The target is a Knr4/Smi1-like domain-containing protein from Bacillota.

Target sequence: MWQSKLNEIKREKKLYEEEINIGAVEKEISDFEKKVLEEFKCKLPEDYKDVLRIINGIEFNGFILYGIDEEILKDKPNQQINGFLELNHIWHENVEQKKYLFLGESNISWYVYDLKSRKFLELDNPSGEKIGVFKNFNELFTNLLEDALS

Starting minibinder sequence: GGVTKEDLREAIKSLEARDDTSMAHGLALAILNEYLRKLENGEPPTRVEKRFFLRFLANFKDDPFVRKVIEKLEAQ

Predicted structure:
Amino acid sequence: MWQSKLNEIKREKKLYEEEINIGAVEKEISDFEKKVLEEFKCKLPEDYKDVLRIINGIEFNGFILYGIDEEILKDKPNQQINGFLELNHIWHENVEQKKYLFLGESNISWYVYDLKSRKFLELDNPSGEKIGVFKNFNELFTNLLEDALS
Amino acid sequence: GGVTKEDLREAIKSLEARDDTSMAHGLALAILNEYLRKLENGEPPTRVEKRFFLRFLANFKDDPFVRKVIEKLEAQ
């Protein structure tokens, strides 16, 4: 489902001579997972890791999926990566946001994992109201990509 | 030059005066305070932080004090 939408984005970026982030290797994912557990006390969703294996973060039409921070990557690729760890530390400067792990953002929404309910949410930018509830990362990510392509 | 501590204090004060309960408003204040802390410690924001600050502070670009921070940050 999201794979075909991702392929559309790849074709669009190619037309504008924009680069696509490469996928992360297993060592990088394992190191990232350890840091997320240490710093945020959360196990990464399996389907988020599956996406990271294919593409380490996305930025398209102002829609952003966070990726594995450059400091964790073995070869620091010359790529635009919005780092999950670094940005979640910024988000958590407001203590009310510590109930979430932020996975992505856009001009209209923020995409989060709710640490208590274990649900994935779309929050309205700027109000923070819940406007979507998803049972897994794949559904959230499909919604993000649908909006990015609209 | 660049963004000063006084620029950040002015923007914080301006946003604090707004009657705004949005999630974006709360994070904008947190961002500006974090940026102020970084300047107090001589720690420039990283490239990722700078881009995030610019994306998020754009929500408040109609505020002249926030706009001044945005413009100075873009010039760096």
């Amino acid at each position: 489902m999201w794979q075909s939408k991702l392929n559309e984005i790849k074709r669009e970026k190619k037309l504008y001579e924009e680069e696509i982030n490469i996928g992360a290797v297993e060592k990088e994912i394992s190191d990232f997972e350890k840091k997320v557990l240490e710093e945020f006390k959360c196990k990464l969703p399996e389907d988020y890791k599956d996406v990271l294996r294919i593409i380490n973060g996305i930025e398209f039409n102002g829609f952003i999926l966070y990726g594995i921070d450059e400091e964790i990557l073995k070869d620091k690729p010359n790529q635009q990566i919005n780092g999950f760890l670094e940005l979640n530390h910024i988000w958590h400067e407001n203590v009310e946001q510590k109930k979430y792990l932020f996975l992505g953002e856009s001009n209209i929404s923020w995409y989060v994992y709710d640490l208590k309910s274990r649900k994935f949410l779309e929050l309205d930018n700027p109000s923070g109201e819940k406007i979507g509830v998803f049972k897994n990362f794949n559904e959230l990510f499909t919604n993000l990509l649908e909006d990015a392509l609209s | 030059g660049g963004v000063t501590k006084e620029d950040l204090r002015e923007a914080i004060k301006s946003l604090e005066a707004r009657d705004d309960t949005s999630m974006a408003h709360g994070l904008a204040l947190a961002i500006l305070n974090e940026y102020l802390r970084k300047l107090e410690n001589g720690e420039p924001p990283t490239r990722v932080e700078k881009r995030f600050f610019l994306r998020f502070l754009a929500n408040f670009k109609d505020d002249p004090f926030v706009r001044k921070v945005i413009e100075k940050l873009e010039a760096q």

Every structure and effect described here rests on a computed prediction of the interface, not on measurement.

If the binder takes S to Q at position 22 and A to L at position 30, binding is predicted to be poorer. Q22 settles against the target's P126 and S127, which serine only grazes, and L30 meets the same target residues as alanine, E93 and N94. Meanwhile the binder's M23 loses touch with the target's L123. The added bulk may shift how helix 2 sits, though neither swap can be blamed alone. The starting design remains the template.

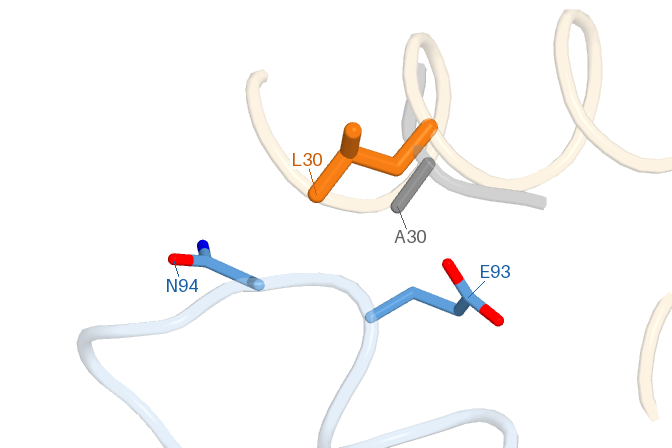
A to L at position 30 beside target E93 and N94, with the old side chain gray, the new one orange and target residues blue. These views use one predicted model apiece and draw its polar contacts as dashes; the discussion ignores those that don't recur across predictions.

The form with A to I at position 24 and F to S at position 52 is predicted to perform far worse than the template. I24 keeps alanine's contacts with the target's W110 and P126. The binder's F52, however, lies against target L87, I90, W91 and E105, whereas serine scarcely reaches L87. Uncovering this largely hydrophobic patch is the likelier cause, although the swaps come as a pair.

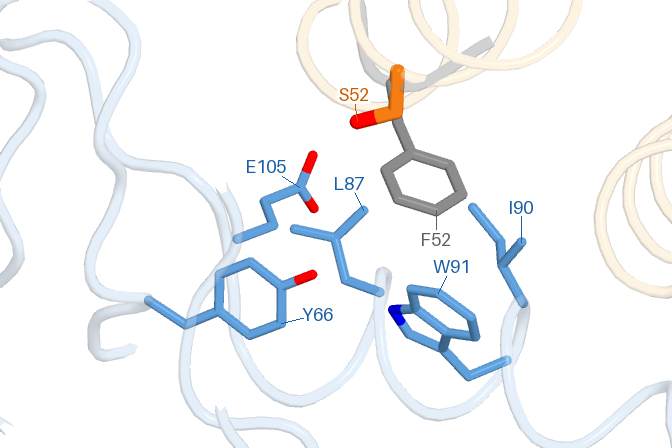
F to S at position 52, with target L87, I90, W91 and E105.

With F to N at position 56, the modelled grip on the target tightens. Phenylalanine on helix 3 rests against the target's W91 and W110; asparagine gives up that packing and hydrogen bonds to the target's E105. The binder's M23 now reaches W91. A small polar group probably suits the nearby carboxylate better and may leave the methionine room to settle. This variant becomes the template.

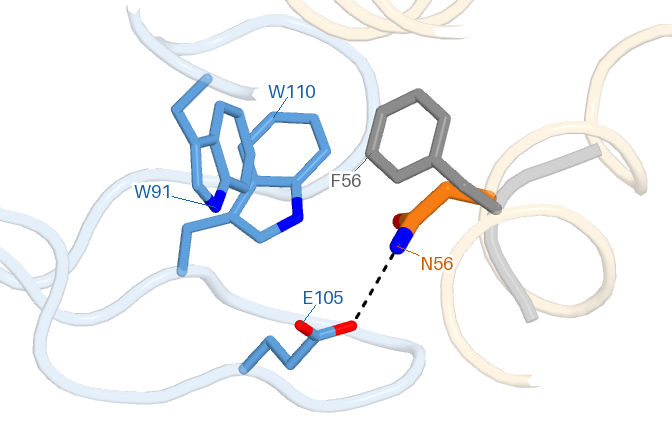
F to N at position 56, with target W91, E105 and W110.

For the variant with G to A at position 26 and V to T at position 48, the interface is expected to bind no differently. A26 gains a backbone hydrogen bond with the target's N94. T48 keeps valine's packing against target E86 and L87, adds N82 and hydrogen bonds to the backbone of I81. The extra bonds bring no evident advantage, and neither swap is kept.

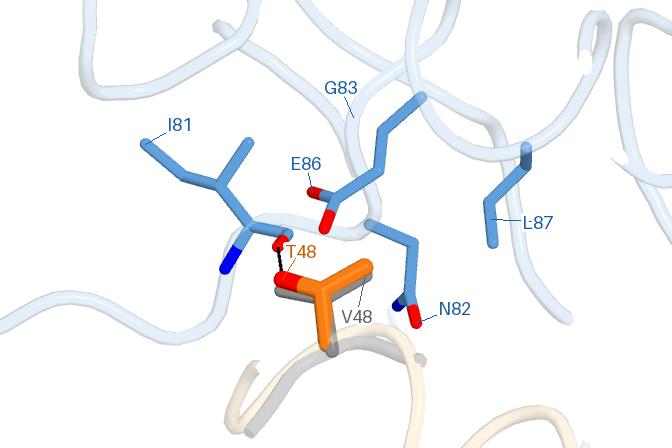
V to T at position 48, with target I81, N82, E86 and L87.

If V to T at position 48 is made alone, predicted binding is again comparable. Threonine makes the same hydrogen bond to the target's I81 while filling roughly the space valine does. That bond may only repay the cost of taking a hydroxyl out of water. The template keeps valine.

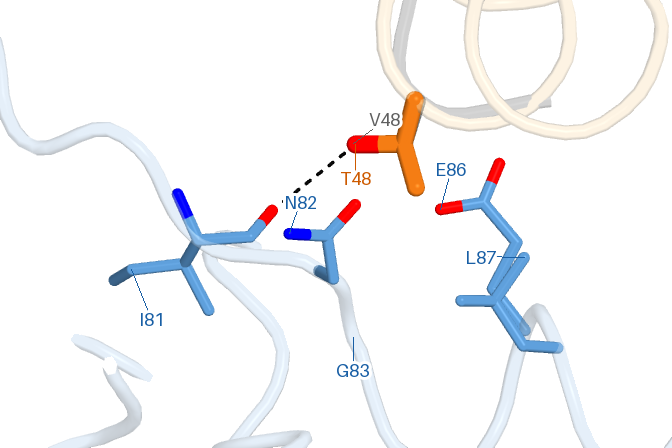
V to T at position 48, shown among target I81, N82, G83, E86 and L87.

The form carrying S to M at position 22 and E to K at position 49 performs worse than the template in the prediction. M22 lies against the target's P126 and S127. Lysine removes a like-charge pairing with the target's E86 and touches both E86 and I90, yet forms no salt bridge. The binder's R47 also loses its bridge to target E70, and its V48 parts from E86. The start of helix 3 may be disturbed, but the two swaps cannot be separated.

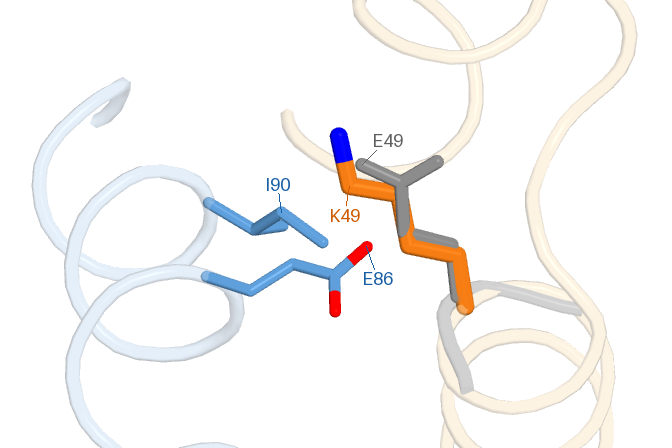
E to K at position 49, with target E86 and I90.

With R to H at position 47 and E to I at position 49, the computed grip neither tightens nor loosens. Histidine gives up the salt bridge to the target's E70, while isoleucine stays against the target's E86 without repelling it. The binder's T46 loses its hydrogen bond to E86, and its V48 loses packing. Relief of repulsion might offset these losses. The template is unchanged.

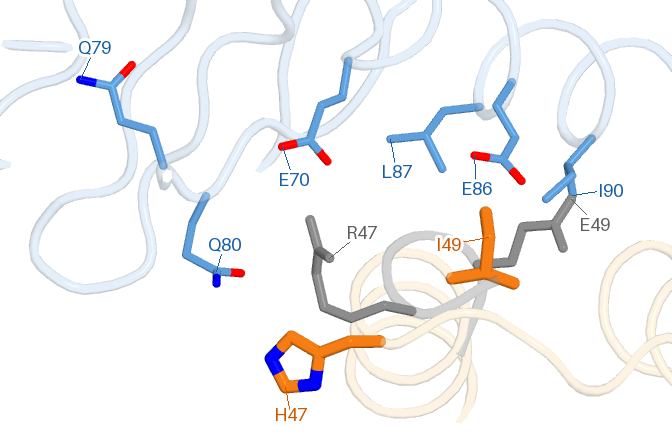
R to H at position 47 and E to I at position 49, with target E70, Q80, E86 and I90.

For the variant with L to F at position 27 and V to L at position 48, the interface is predicted to bind worse. Both larger side chains keep their partners and reach further, F27 to the target's I90 and L48 to its N82. However, the binder's M23 comes away from target W91, and its R47 from target E70. Extra volume at either site may displace more useful contacts.

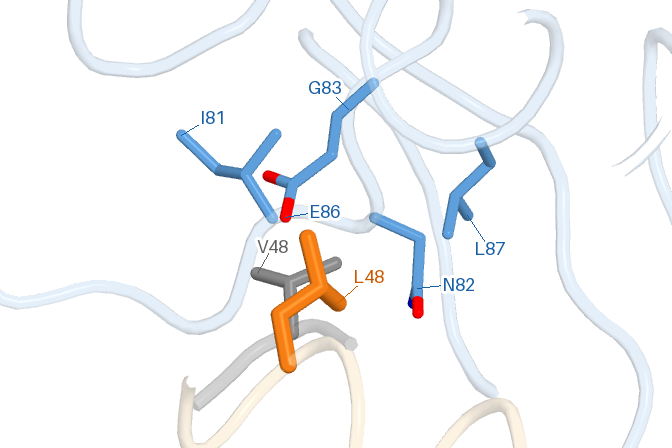
V to L at position 48, with target N82, E86 and L87.

If R to Q at position 55 is made, binding is expected to be comparable. Arginine packs against the target's I64, hydrogen bonds to N82 and forms a salt bridge with E105; glutamine instead bonds to the backbone of the target's G62. New packing elsewhere, including binder L27 on target W110, may compensate. Arginine stays in the template but appears replaceable despite its many partners.

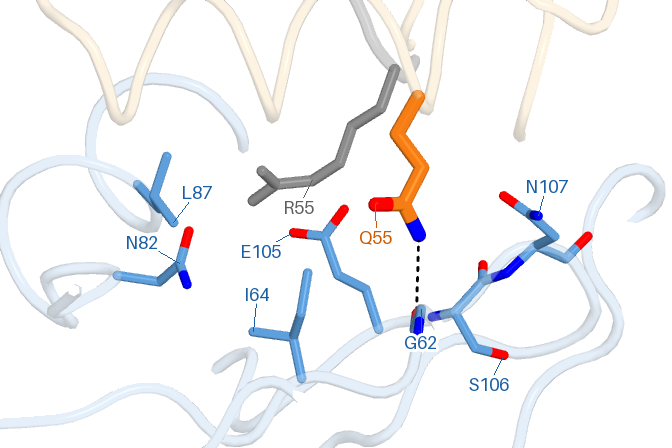
R to Q at position 55, with target G62, I64, N82 and E105.

Against the target, the form with T to Y at position 46 is modelled to perform worse than the template. Threonine, in the loop before helix 3, both touches the target's E86 and hydrogen bonds to it. Tyrosine only brushes that residue. It too has a hydroxyl, but its long, rigid ring probably holds the group too far out to make the same bond.

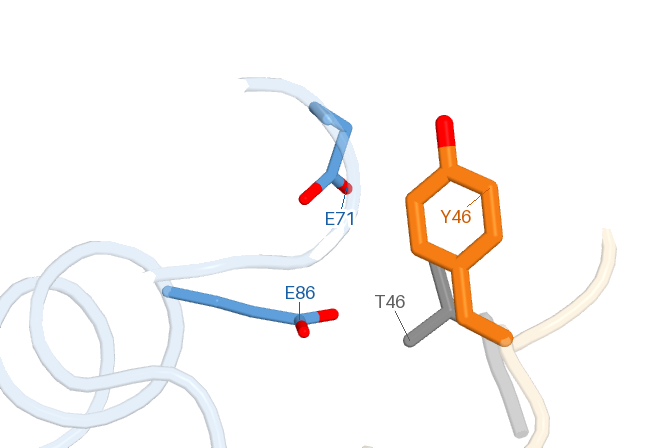
T to Y at position 46, with target E71 and E86.

With A to W at position 24 and R to Q at position 55, the predicted grip loosens sharply. Alanine fits against the target's W110 and P126 and makes a backbone hydrogen bond with P126. Tryptophan retains only the P126 packing, and the binder's neighbouring M23 loses its backbone bonds to target P126 and S127. Q55 makes only glancing contacts, but that swap is neutral alone, so the likely cause is tryptophan prying the two backbones apart.

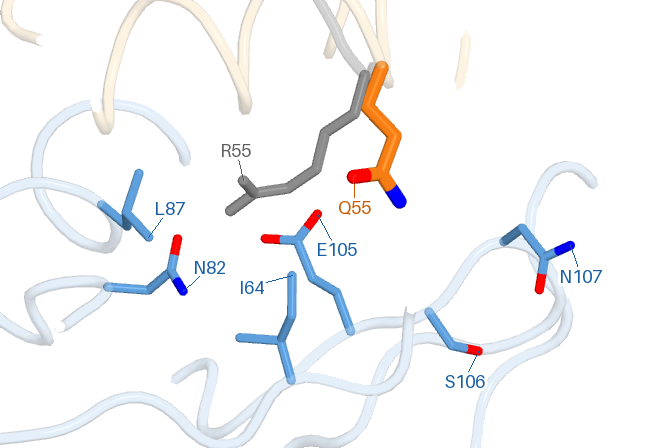
R to Q at position 55, with target I64, E105, S106 and N107.

For the variant with F to Y at position 52, the computed interface binds far worse. Tyrosine meets the same target residues as phenylalanine, L87, I90, W91 and E105, so the contacts do not explain the drop. One possibility is that the added hydroxyl is buried where it has neither room nor a good partner. The template keeps phenylalanine.

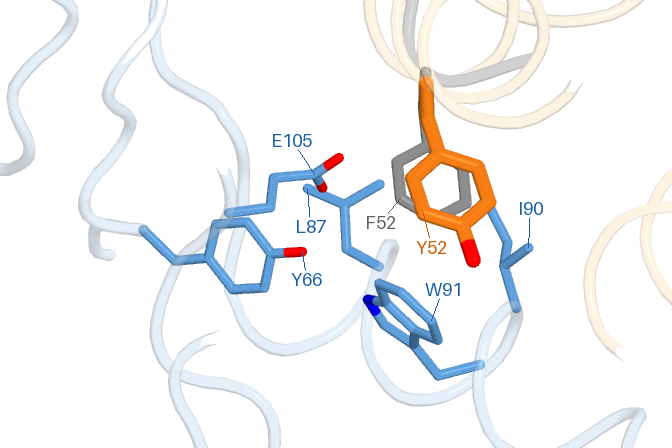
F to Y at position 52, with target Y66, L87, I90, W91 and E105.

If S to T at position 22 is made, predicted binding stays about the same. Serine skims the target's P126 and S127, and threonine, with its extra methyl, sits more firmly on S127. Added contact from this binder loop position seems to count for little, and serine is retained.

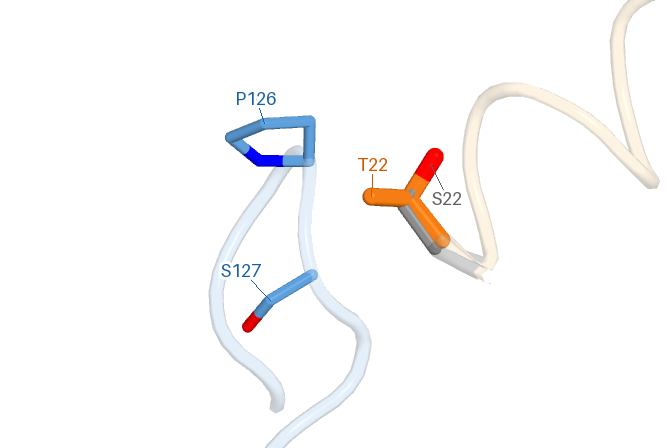
S to T at position 22, with target P126 and S127.

The form with A to V at position 30 and E to A at position 49 is predicted to perform better than the template. Valine packs against the target's E93 and N94, which the template's alanine hardly reaches. A49 gives up most contact with the target's E86 but removes the negative charge beside it. The binder also gains a salt bridge from R37 to target E93 and a hydrogen bond from N56 to target W110. Modest filling and reduced repulsion could both help, and neither is isolated. Both swaps enter the template.

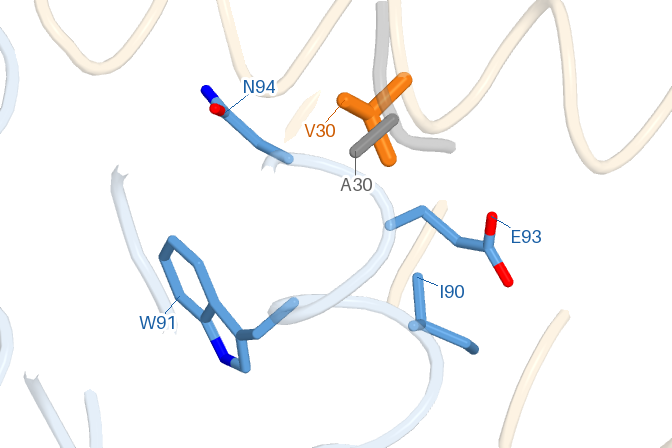
A to V at position 30, with target I90, E93 and N94.

With G to K at position 2 and R to K at position 47, the modelled grip is essentially unchanged. Position 2 has no lasting contact with the target in either form. K47 keeps the positive charge but loses the salt bridge to the target's E70, which suggests that this bridge contributes little. Neither swap is carried forward.

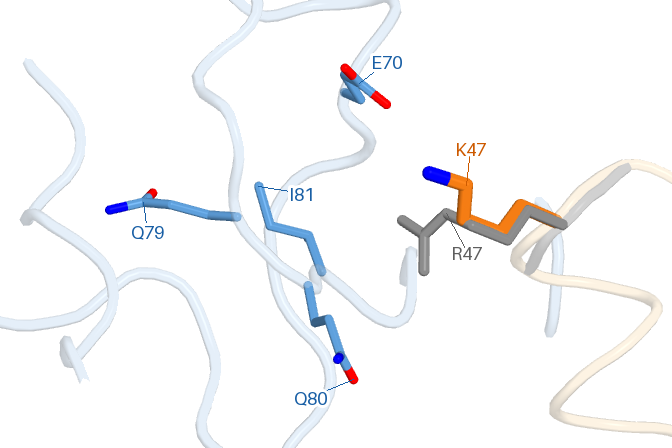
R to K at position 47, with target E70, Q79 and Q80.

For the variant with S to R at position 22 and A to S at position 24, the interface is expected to bind no differently. R22 lies along the target's P126 and S127. S24 preserves alanine's contacts and adds a hydrogen bond to the backbone of target P126. Serine seems small enough for this close approach, but the pair offers no gain and the template stands.

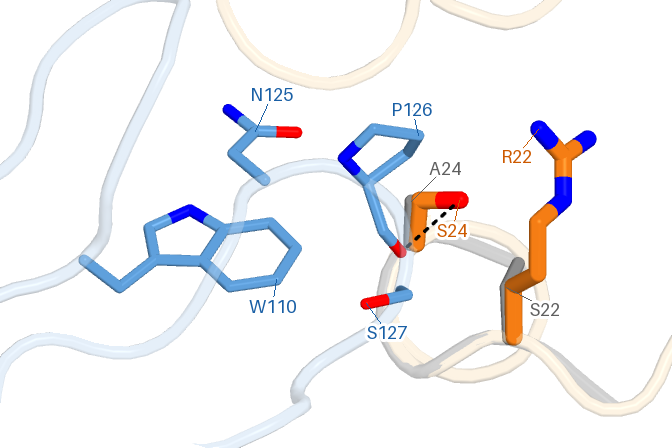
S to R at position 22 and A to S at position 24, with target W110, P126 and S127.

If R to H at position 51 is made, binding is predicted to be comparable. Arginine forms a salt bridge with the target's E59, whereas histidine finds no steady partner. This charge pair may be worth little because water competes for both groups. The template keeps arginine.

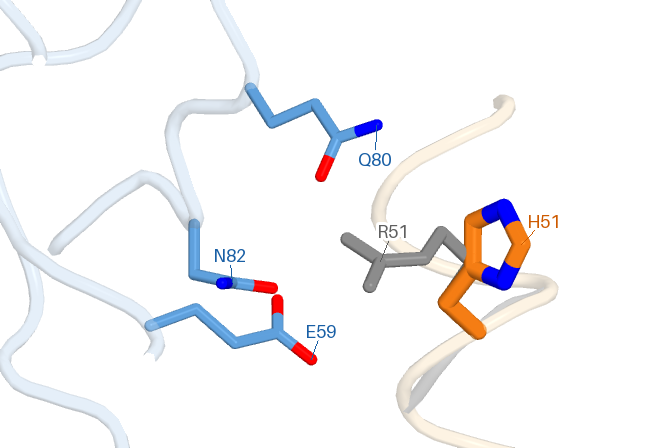
R to H at position 51, with target E59, Q80 and N82.

The form with L to I at position 27 performs on a par with the template in the prediction. Both isomers rest against the target's W91, so an aliphatic side chain of this size appears sufficient however it branches. Leucine stays.

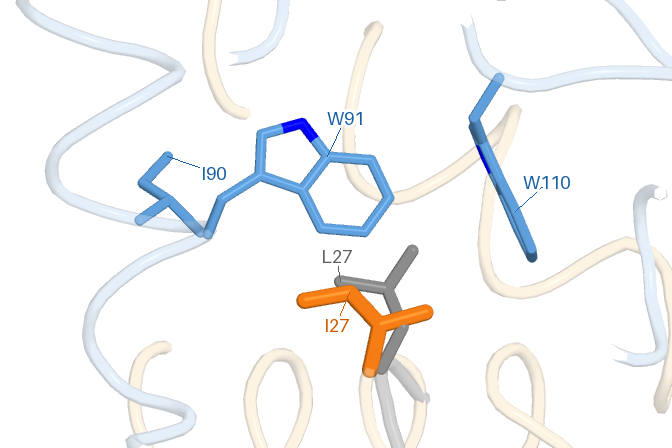
L to I at position 27, with target I90, W91 and W110.

The best design overall carries A to V at position 30, E to A at position 49 and F to N at position 56. It is predicted to bind far better than the start, and its interface is modelled with confidence.

Final sequence: GGVTKEDLREAIKSLEARDDTSMAHGLALVILNEYLRKLENGEPPTRVAKRFFLRNLANFKDDPFVRKVIEKLEAQ

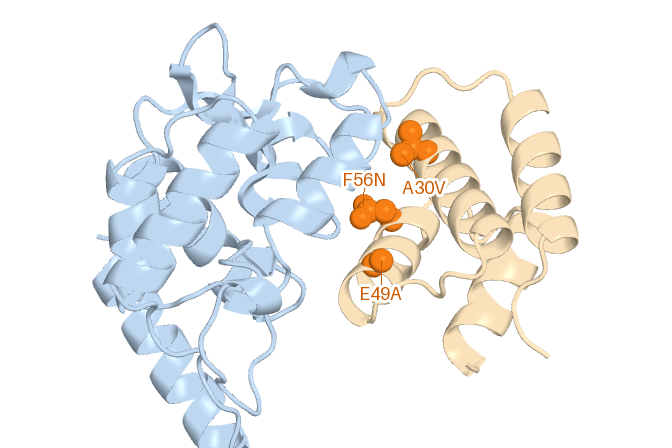
The whole final complex, with the target pale blue, the binder pale orange and the side chains that differ from the start as orange spheres.

The predictions favor a binder with two anchors. One is phenylalanine at position 52, covering the target's L87, I90 and W91, where even tyrosine is very costly. The other is the binder's M23 and A24, whose backbones bond to the target loop at P126 and S127 while the methionine lies among the target's W91, F102, W110 and L123. Position 24 is best kept small, as alanine or serine.

Around these anchors, the favored binder has a small polar asparagine at 56 facing the target's E105 and W110, threonine at 46 bonding to the target's E86, and leucine or isoleucine at 27. Valine or threonine serves at 48. Valine at 30 and an uncharged alanine at 49 are favored as a pair. The binder's arginines at 47, 51 and 55 each appear replaceable, although losing them all together is untested.

The predictions argue against shrinking position 52 to serine or adding a hydroxyl to its ring, and against aromatic rings at 24, 46 and 56. With less certainty, because the swaps come in pairs, they also disfavor lysine at 49, phenylalanine at 27 and leucine at 30 or 48, and no variant with a larger residue at 22 comes out ahead. On this target, a close fit at the anchors appears to matter more than extra contacts around them.